The target is a short-chain dehydrogenase from Bacillota.

Target sequence: MAKHEFGIMTDAPQSGKRYDEYEPRKYDCISVDDDYVEGIAEKLGFIDFYWHTLSIKEKGLAYYGISLIPPCSLKAFIDVIDDIPELYELKGLLEKALSQNKWVIHYGL

Starting minibinder sequence: MTFDELKAQLKEKFKDHPYADKVVDEYVDKAEKYYKKKGMTPEEIYEFVFGGNMIQNIEHKILEVIEDLEAQ

The predicted pose of the binder on its target:
């Protein structure tokens, strides 16, 4: 089963840095089965994310890559998954990041 | 390196696993298709998605799928 990881970044992403290391333990990531991320991927396609760097802002997740999720995009992400029980752990993580005004790192497939 | 060369490298790494060829092909093909639909060229996809230290991510994700299939 392919999985995604999501974790709260203690510090904002560094300008000029490309995120391309696999470090889910560094951010205490949770794992989410791809079946559930696939089911919402289209709905995330209207939300701003950064792909690997702060220089590349795109709509939707870097599905086969690393996404950096700014605090300003967390509310919309939470709204997309608000009523999906299988994603309640992810919802809680995003709510915590939003309340702390922190970024979230996503490791895709 | 090309997508075919990437596939060959990954298949060689996991050659002792019976599901490796299928998992590698599906992963690379799906990733390429995803980013082409987003408007990226093959060169952009290879350098952006698979470049740098991303090979470590890819190997982990592929091994995860292989091991799940072996456990069935």
């Amino acid at each position: 089963m392919a999985k995604h990881e999501f974790g709260i970044m203690t510090d904002a992403p560094q300008s000029g840095k490309r995120y391309d290391e696999y470090e889910p333990r560094k951010y205490d990531c949770i794992s989410v089965d791809d079946d559930y991320v696939e089911g919402i991927a289209e709905k995330l396609g209207f939300i701003d994310f950064y792909w690997h760097t702060l220089s590349i802002k795109e709509k939707g997740l870097a599905y086969y890559g690393i996404s950096l999720i700014p605090p300003c995009s967390l509310k919309a992400f939470i709204d997309v998954i608000d009523d999906i029980p299988e994603l309640y752990e992810l919802k809680g993580l995003l709510e915590k990041a939003l309340s702390q005004n922190k970024w979230v790192i996503h490791y895709g497939l | 390196m090309t997508f075919d060369e990437l596939k060959a490298q990954l298949k060689e790494k996991f050659k002792d696993h019976p599901y490796a060829d299928k998992v590698v092909d599906e992963y690379v093909d799906k990733a390429e298709k995803y980013y082409k639909k987003k408007g990226m060229t093959p060169e952009e996809i290879y350098e952006f998605v698979f470049g740098g230290n991303m090979i470590q991510n890819i190997e982990h994700k592929i091994l995860e799928v292989i091991e799940d299939l072996e456990a069935q």

Every structure and binding effect described here is a computational prediction, not a measurement.

## Mutant 1: Y34->A

Binder Y34, in helix 2, hydrogen-bonds to the target's L61 backbone and rests against its Y63 and Y64. How does Y34->A fare compared with the starting design?

It is predicted to fare worse. Alanine keeps only the contact with target Y64, probably because it lacks the ring and hydroxyl that reach the rest of this patch.

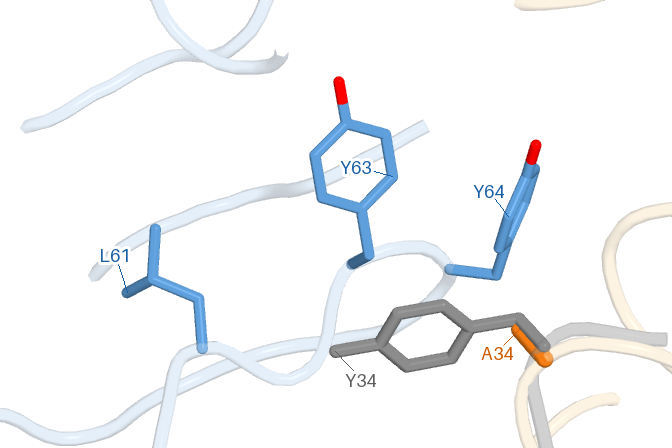
Y34->A is shown with the old side chain in gray, the new one in orange, and target L61, Y63 and Y64 in blue. In every panel, a dashed line is a polar contact in that particular model; the text goes by what most predictions agree on, which may be fewer bonds.

## Mutant 2: A31->K and K61->V

Binder A31, in helix 2, touches target Y64. Binder K61, in helix 4, forms a salt bridge with target E5, hydrogen-bonds to the backbones of K3 and G108, and lies against Y22 and L109. What do A31->K and K61->V together do to binding?

They greatly weaken predicted binding. K31 adds a hydrogen bond to the target's Y64 backbone, but V61 retains only the contact with target L109. Losing the lysine's polar network is a likely cause, though the two mutations cannot be judged separately.

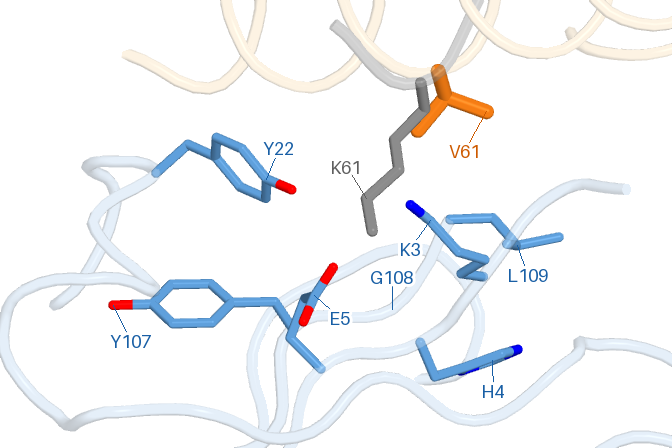
K61->V is shown among target K3, E5, Y22, G108 and L109.

## Mutant 3: F48->N and K61->D

Binder F48, in helix 3, sits against target W51, H52 and I56, and its backbone hydrogen-bonds to R18. Binder K61 holds its network around target E5. How does F48->N with K61->D stack up against the starting design?

It falls far behind in predicted binding. N48 contacts only target H52, and D61 only target L109. Reduced packing and a negative charge brought near target E5 may both contribute.

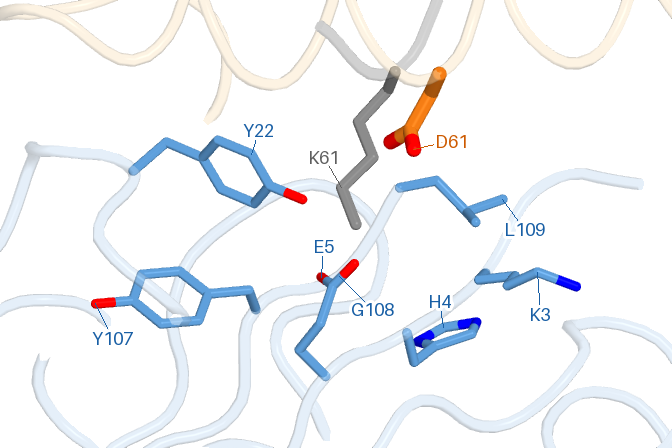
K61->D is shown with target K3, E5, Y22, G108 and L109.

## Mutant 4: L6->A

Binder L6, in helix 1, makes no lasting contact with the target. Does L6->A compromise binding?

No, it is a predicted improvement, and this becomes the best design so far. Alanine makes no lasting contact either, and binder F48 loses touch with target I56. The contacts do not explain the gain.

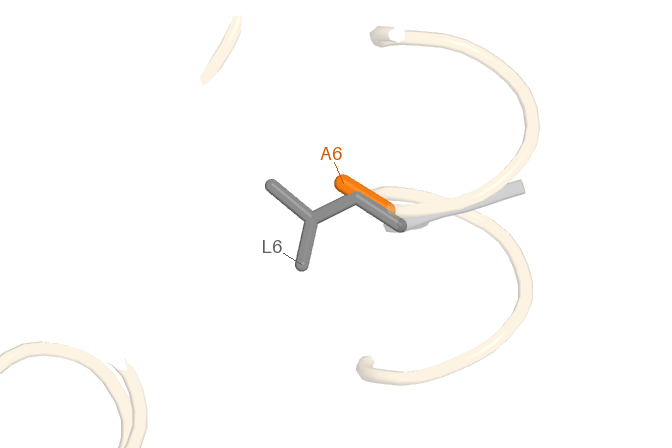
L6->A is shown with no target residue near enough to draw.

## Mutant 5: F48->L

Binder F48 now lies against target W51, H52 and A62, with its backbone bonded to R18. How does F48->L fare compared with the best design so far?

It is predicted to fare better and is carried forward. Leucine keeps its contacts with target W51, H52 and R18 and adds a hydrogen bond from its backbone to H52. The backbone of binder E47 also bonds to target R18. A smaller hydrophobic side chain may let this helix settle closer.

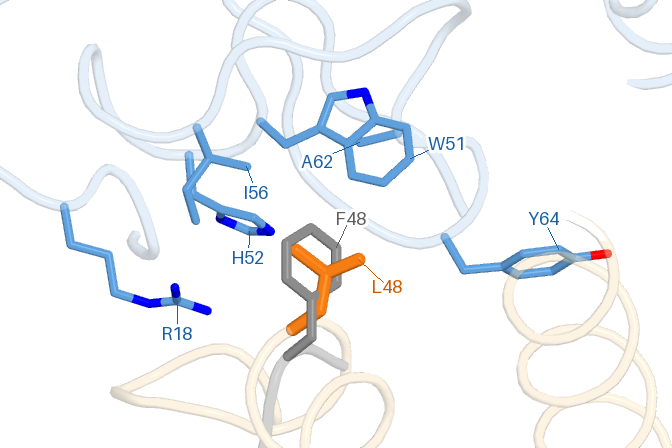
F48->L is shown beside target R18, W51, H52 and A62.

## Mutant 6: N57->L

Binder N57, in helix 4, hydrogen-bonds to the target backbone at D20 and Y22 and leans on Y22. What does N57->L do to binding?

It strengthens predicted binding and joins L6->A and F48->L in the best design so far. Leucine gives up those bonds but nestles among target Y22, I66, Y107 and L109, while binder H60 gains a hydrogen bond to target Y22. This largely nonpolar pocket seems to reward being filled.

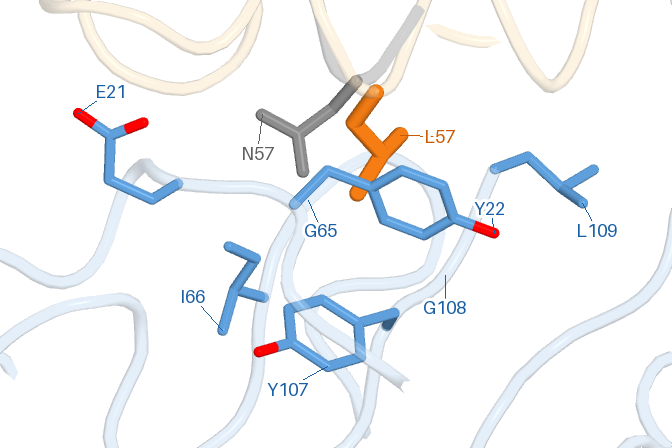
N57->L is shown among target Y22, I66, Y107 and L109.

## Mutant 7: M54->S and K61->A

In helix 4, binder M54 touches target D20, H52, G65 and I66, while binder K61 links target K3, E5 and G108. How does M54->S with K61->A stack up against the best design so far?

It comes out behind in the prediction. S54 trades its packing for a hydrogen bond to target R18, and A61 only grazes target L109. New contacts elsewhere apparently fail to compensate for the shortened side chains, either of which could be responsible.

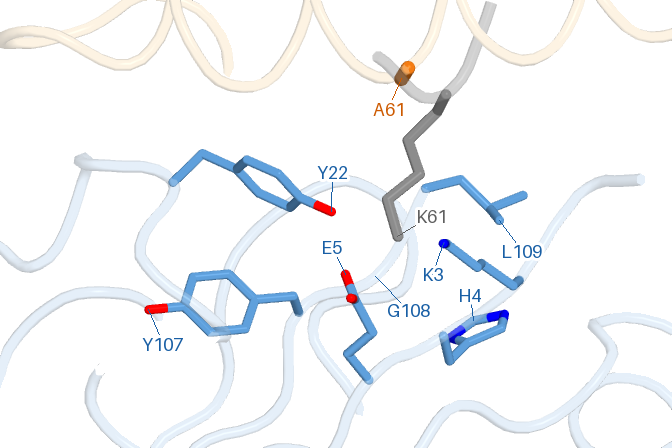
K61->A is shown with target K3, E5, Y22, G108 and L109.

## Mutant 8: G51->W and V65->E

Binder G51, in a loop, hydrogen-bonds through its backbone to target R18, and binder V65, in helix 4, touches target A2. Do G51->W and V65->E compromise binding?

Yes, predicted binding drops sharply. The new tryptophan lies against target R18 without the hydrogen bond, and E65 finds no stable partner. The loop may need glycine's flexibility, or the spot beside target A2 may suit a nonpolar residue.

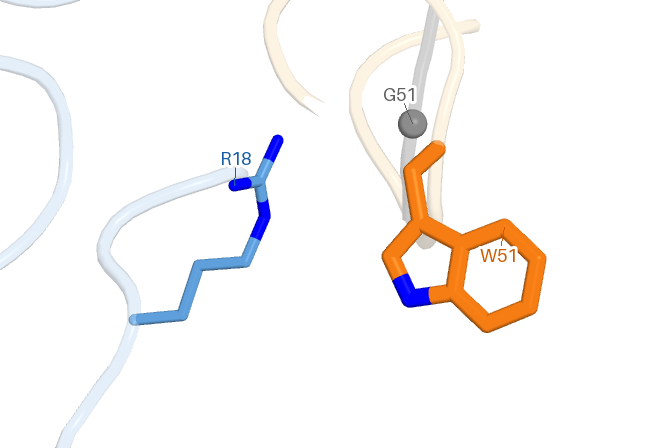
G51->W is shown next to target R18.

## Mutant 9: N53->G

Binder N53, in the same loop, touches target D20 and E21, hydrogen-bonding to D20 through its backbone and to E21 through its side chain. How does N53->G fare against the best design so far?

It is predicted to fare worse. Glycine keeps only the bond to target D20, and binder M54 adds a backbone bond to that residue. These apparently cannot replace the asparagine's packing and its bond to target E21.

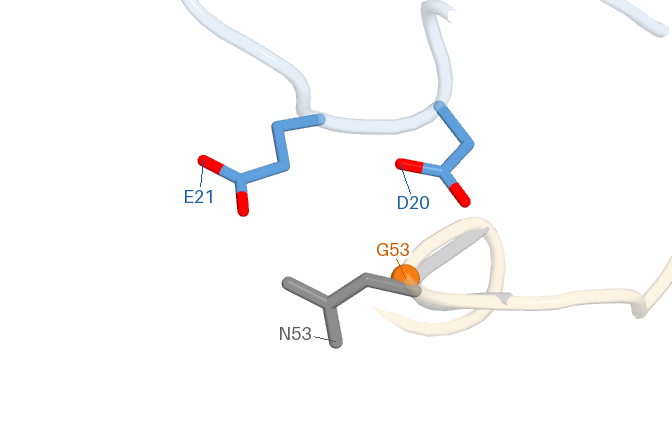
N53->G is shown beside target D20 and E21.

## Mutant 10: K38->R and E64->D

Binder K38, in helix 2, rests on target W51 and hydrogen-bonds to the K59 backbone. Binder E64, in helix 4, touches target A2, bonds to the K3 backbone and sits near the similarly charged E5. What do K38->R and E64->D do to binding?

They are predicted to weaken it. R38 keeps the lysine's contacts, but the shorter D64 loses hold of the target. Binder Y34 and L48 also lose hydrogen bonds to target L61 and R18, respectively. Both charges are preserved, so altered geometry at either site is the likelier cause.

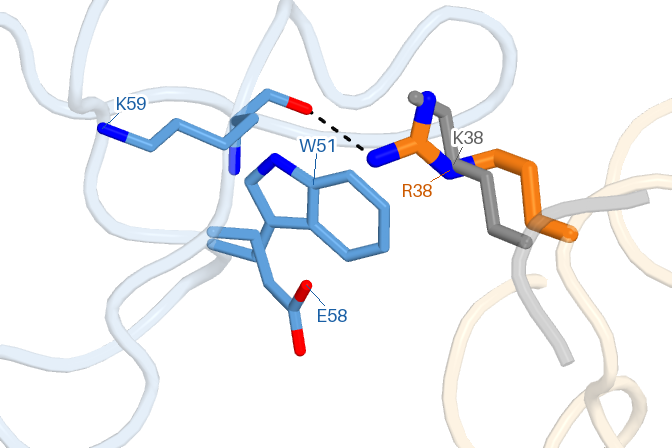
K38->R is shown with target W51, E58 and K59.

## Mutant 11: K61->H

Binder K61 bonds to target K3, E5 and G108 and lies along Y22 and L109. How does K61->H stack up against the best design so far?

It trails in predicted binding. Histidine touches only target L109, and binder E64 loses its bond to target K3. Shorter and mostly uncharged, histidine probably cannot stand in for lysine's long reach and positive tip.

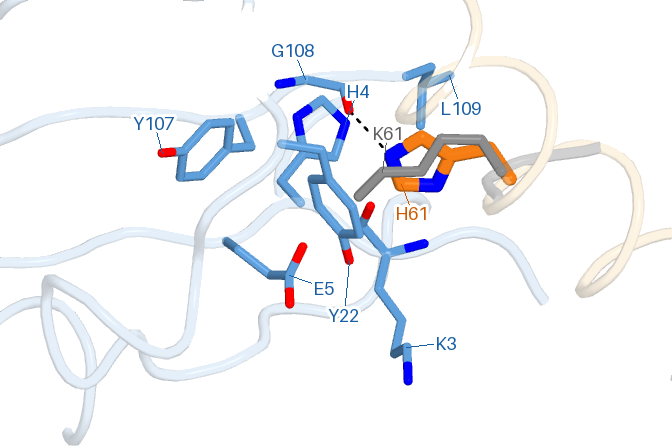
K61->H is shown among target K3, E5, Y22, G108 and L109.

## Mutant 12: E64->Y

Binder E64 contacts target A2 and the K3 backbone, close to the negative E5. Does E64->Y compromise binding?

Yes, binding is predicted to suffer. The tyrosine leans on target K3 and hydrogen-bonds to target Y22, while binder H60 loses its own bond to Y22 and binder L57 parts from target L109. The bulky ring may disturb its neighbors enough to outweigh any relief of charge repulsion.

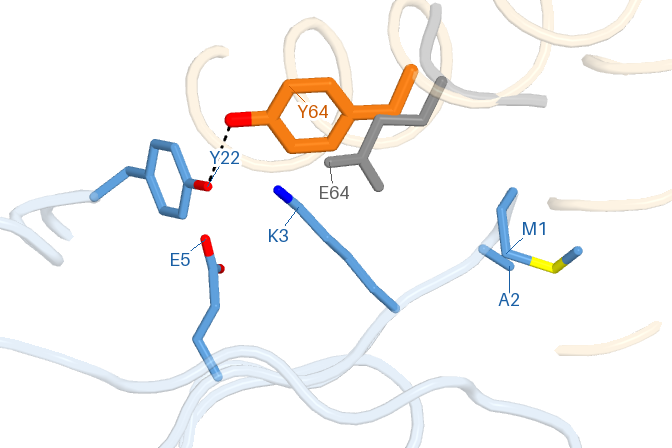
E64->Y is shown with target A2, K3, E5 and Y22.

## Mutant 13: Y34->K

Binder Y34 meets target Y63 and Y64 and bonds to the L61 backbone. How does Y34->K fare compared with the best design so far?

It fares worse in the prediction. Lysine still touches both target tyrosines but misses the L61 bond, and binder K38 loses its bond to target K59. As with alanine, this suggests that the site favors a ring bearing a well-placed hydroxyl.

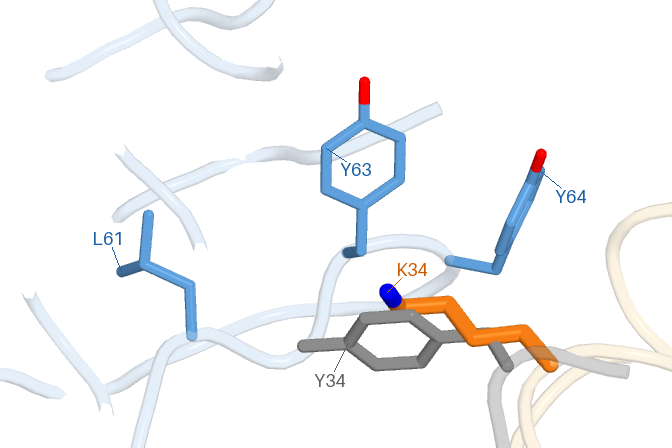
Y34->K is shown beside target L61, Y63 and Y64.

## Mutant 14: L57->Y

Binder L57 occupies the pocket formed by target Y22, I66, Y107 and L109. What does L57->Y do to binding?

Predicted binding holds about steady, so leucine stays. Tyrosine contacts target Y22, G65, I66 and Y107 and hydrogen-bonds to the G65 and G108 backbones, but binder M54 loses its packing against target G65 and I66. The gains and losses may cancel.

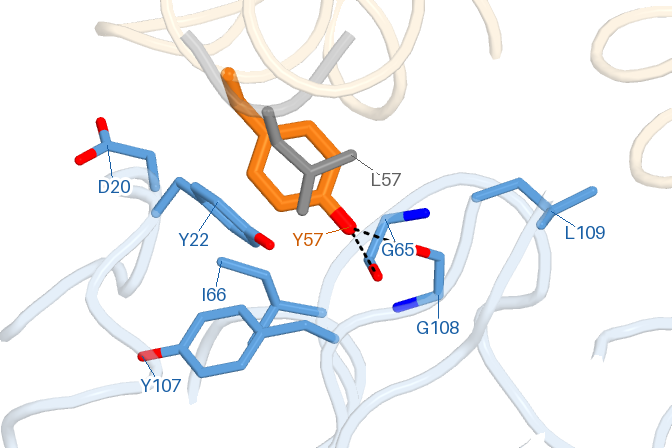
L57->Y is shown among target Y22, G65, I66, Y107, G108 and L109.

## Mutant 15: F3->L and K30->G

Binder F3, in helix 1, has no lasting target contact, while binder K30, in helix 2, rests against target Y64. How does F3->L with K30->G stack up against the best design so far?

It moves ahead in predicted binding, and both mutations are kept. L3 makes no lasting contact either, and G30 only brushes target Y64. The contacts offer no explanation, and neither mutation can be credited alone.

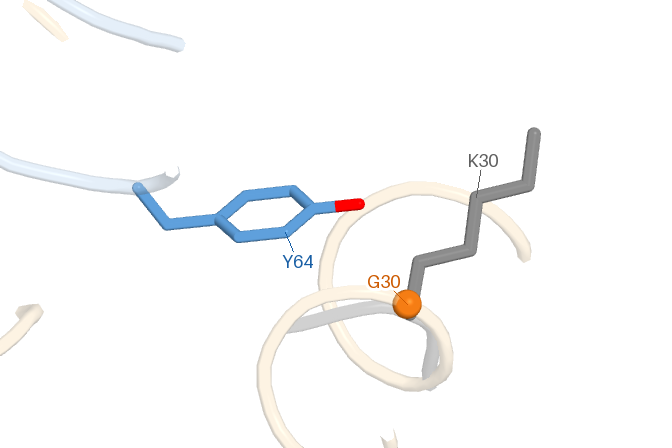
K30->G is shown next to target Y64.

## Mutant 16: L57->V and K61->R

Binder L57 sits among target Y22, I66, Y107 and L109, and binder K61 bonds to target K3, E5 and G108. Do L57->V and K61->R compromise binding?

Yes, the pair is expected to bind less well. Valine touches only target E21 and Y22. Arginine keeps the salt bridge to target E5 and hydrogen-bonds to Y22, Y107 and G108, but loses the K3 bond and brings its charge near that lysine. An underfilled pocket, repulsion or both could account for the loss.

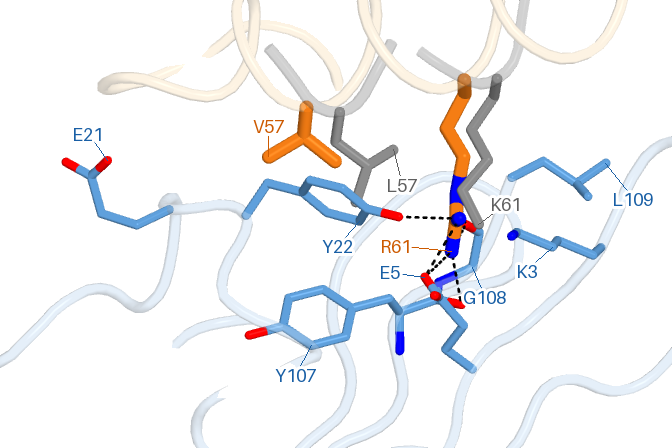
L57->V and K61->R are shown with target K3, E5, E21, Y22, Y107, G108 and L109.

## Mutant 17: D68->E

Binder D68, in helix 4, touches target M1 and hydrogen-bonds to its backbone. How does D68->E fare against the best design so far?

It is predicted to fare about equally, and aspartate stays. Glutamate makes the same contacts, suggesting that this site accommodates either length.

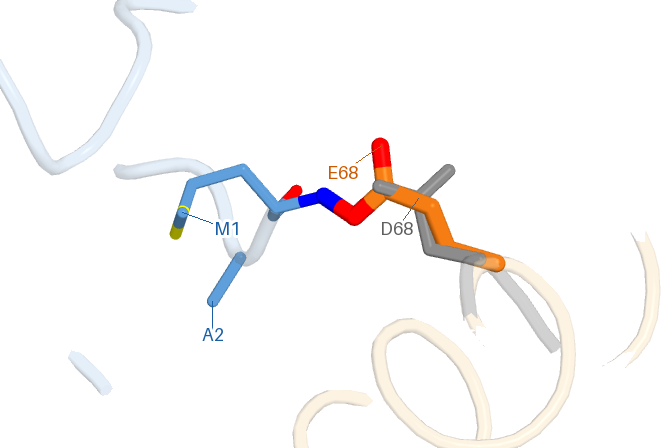
D68->E is shown beside target M1 and A2.

## Mutant 18: E64->T

In the best design so far, binder E64 hydrogen-bonds to the target's K3 backbone. What does E64->T do to binding?

It does nothing notable to predicted binding and is not kept. Threonine loses that bond and only skims target M1, while binder L57 and D68 lose packing against target L109 and M1, respectively. The glutamate's bond therefore seems dispensable, and its loss alone is unlikely to explain the aspartate and tyrosine mutants.

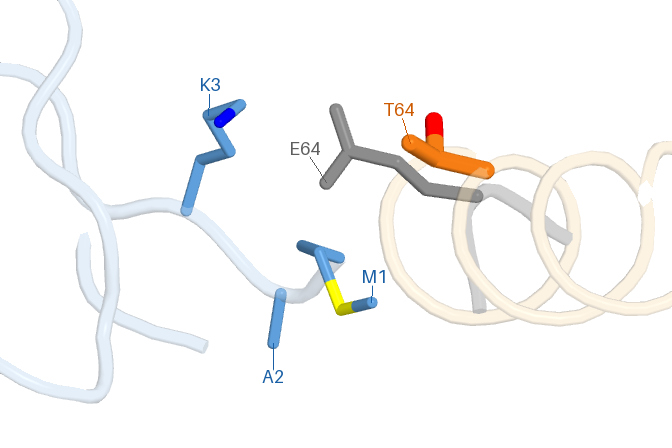
E64->T is shown with target M1, A2 and K3.

## The best design and what the target wants

The best design overall is mutant 15, which carries F3->L, L6->A, K30->G, F48->L and N57->L. It is predicted to bind far better than the starting design, and its interface is modelled with confidence.

Final sequence: MTLDEAKAQLKEKFKDHPYADKVVDEYVDGAEKYYKKKGMTPEEIYELVFGGNMIQLIEHKILEVIEDLEAQ

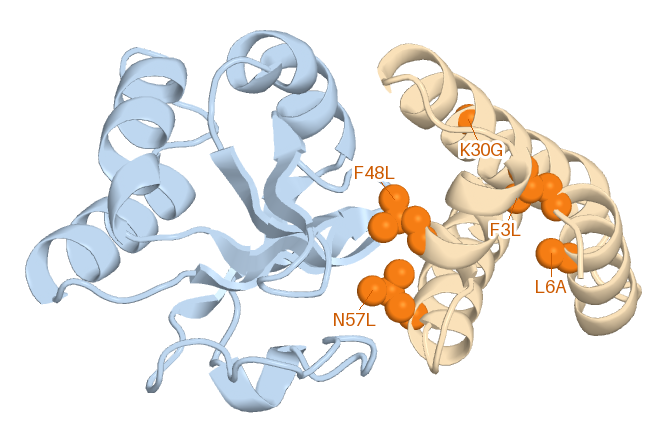
The final complex is shown with the target in pale blue, the binder in pale orange, and side chains that differ from the start as orange spheres.

On binder helix 4, the predictions favor lysine at position 61, where it reaches target E5 and the K3 and G108 backbones. Every mutant replacing it does worse, although only histidine is tested alone. Binder position 57 favors a side chain large enough to fill the pocket by target Y22, I66 and Y107, with leucine and tyrosine about equal.

On helices 2 and 3, the predictions favor tyrosine at position 34, against target L61, Y63 and Y64, and leucine over phenylalanine at position 48, beside target W51 and H52. Binder Y27 and Y35 also contact target Y64 but are untested. In the loop, asparagine is preferred to glycine at position 53, facing target D20 and E21. Keeping binder G51, M54 and V65 looks prudent, though that evidence comes from paired mutations.

Binder position 68 accepts either acidic residue, and position 64 tolerates threonine. Alanine at position 6, and leucine at 3 together with glycine at 30, are favored for reasons the contacts do not reveal. The predictions argue against a bulky ring at position 64 and against giving up the side-chain hydrogen bonds at positions 34, 53 and 61.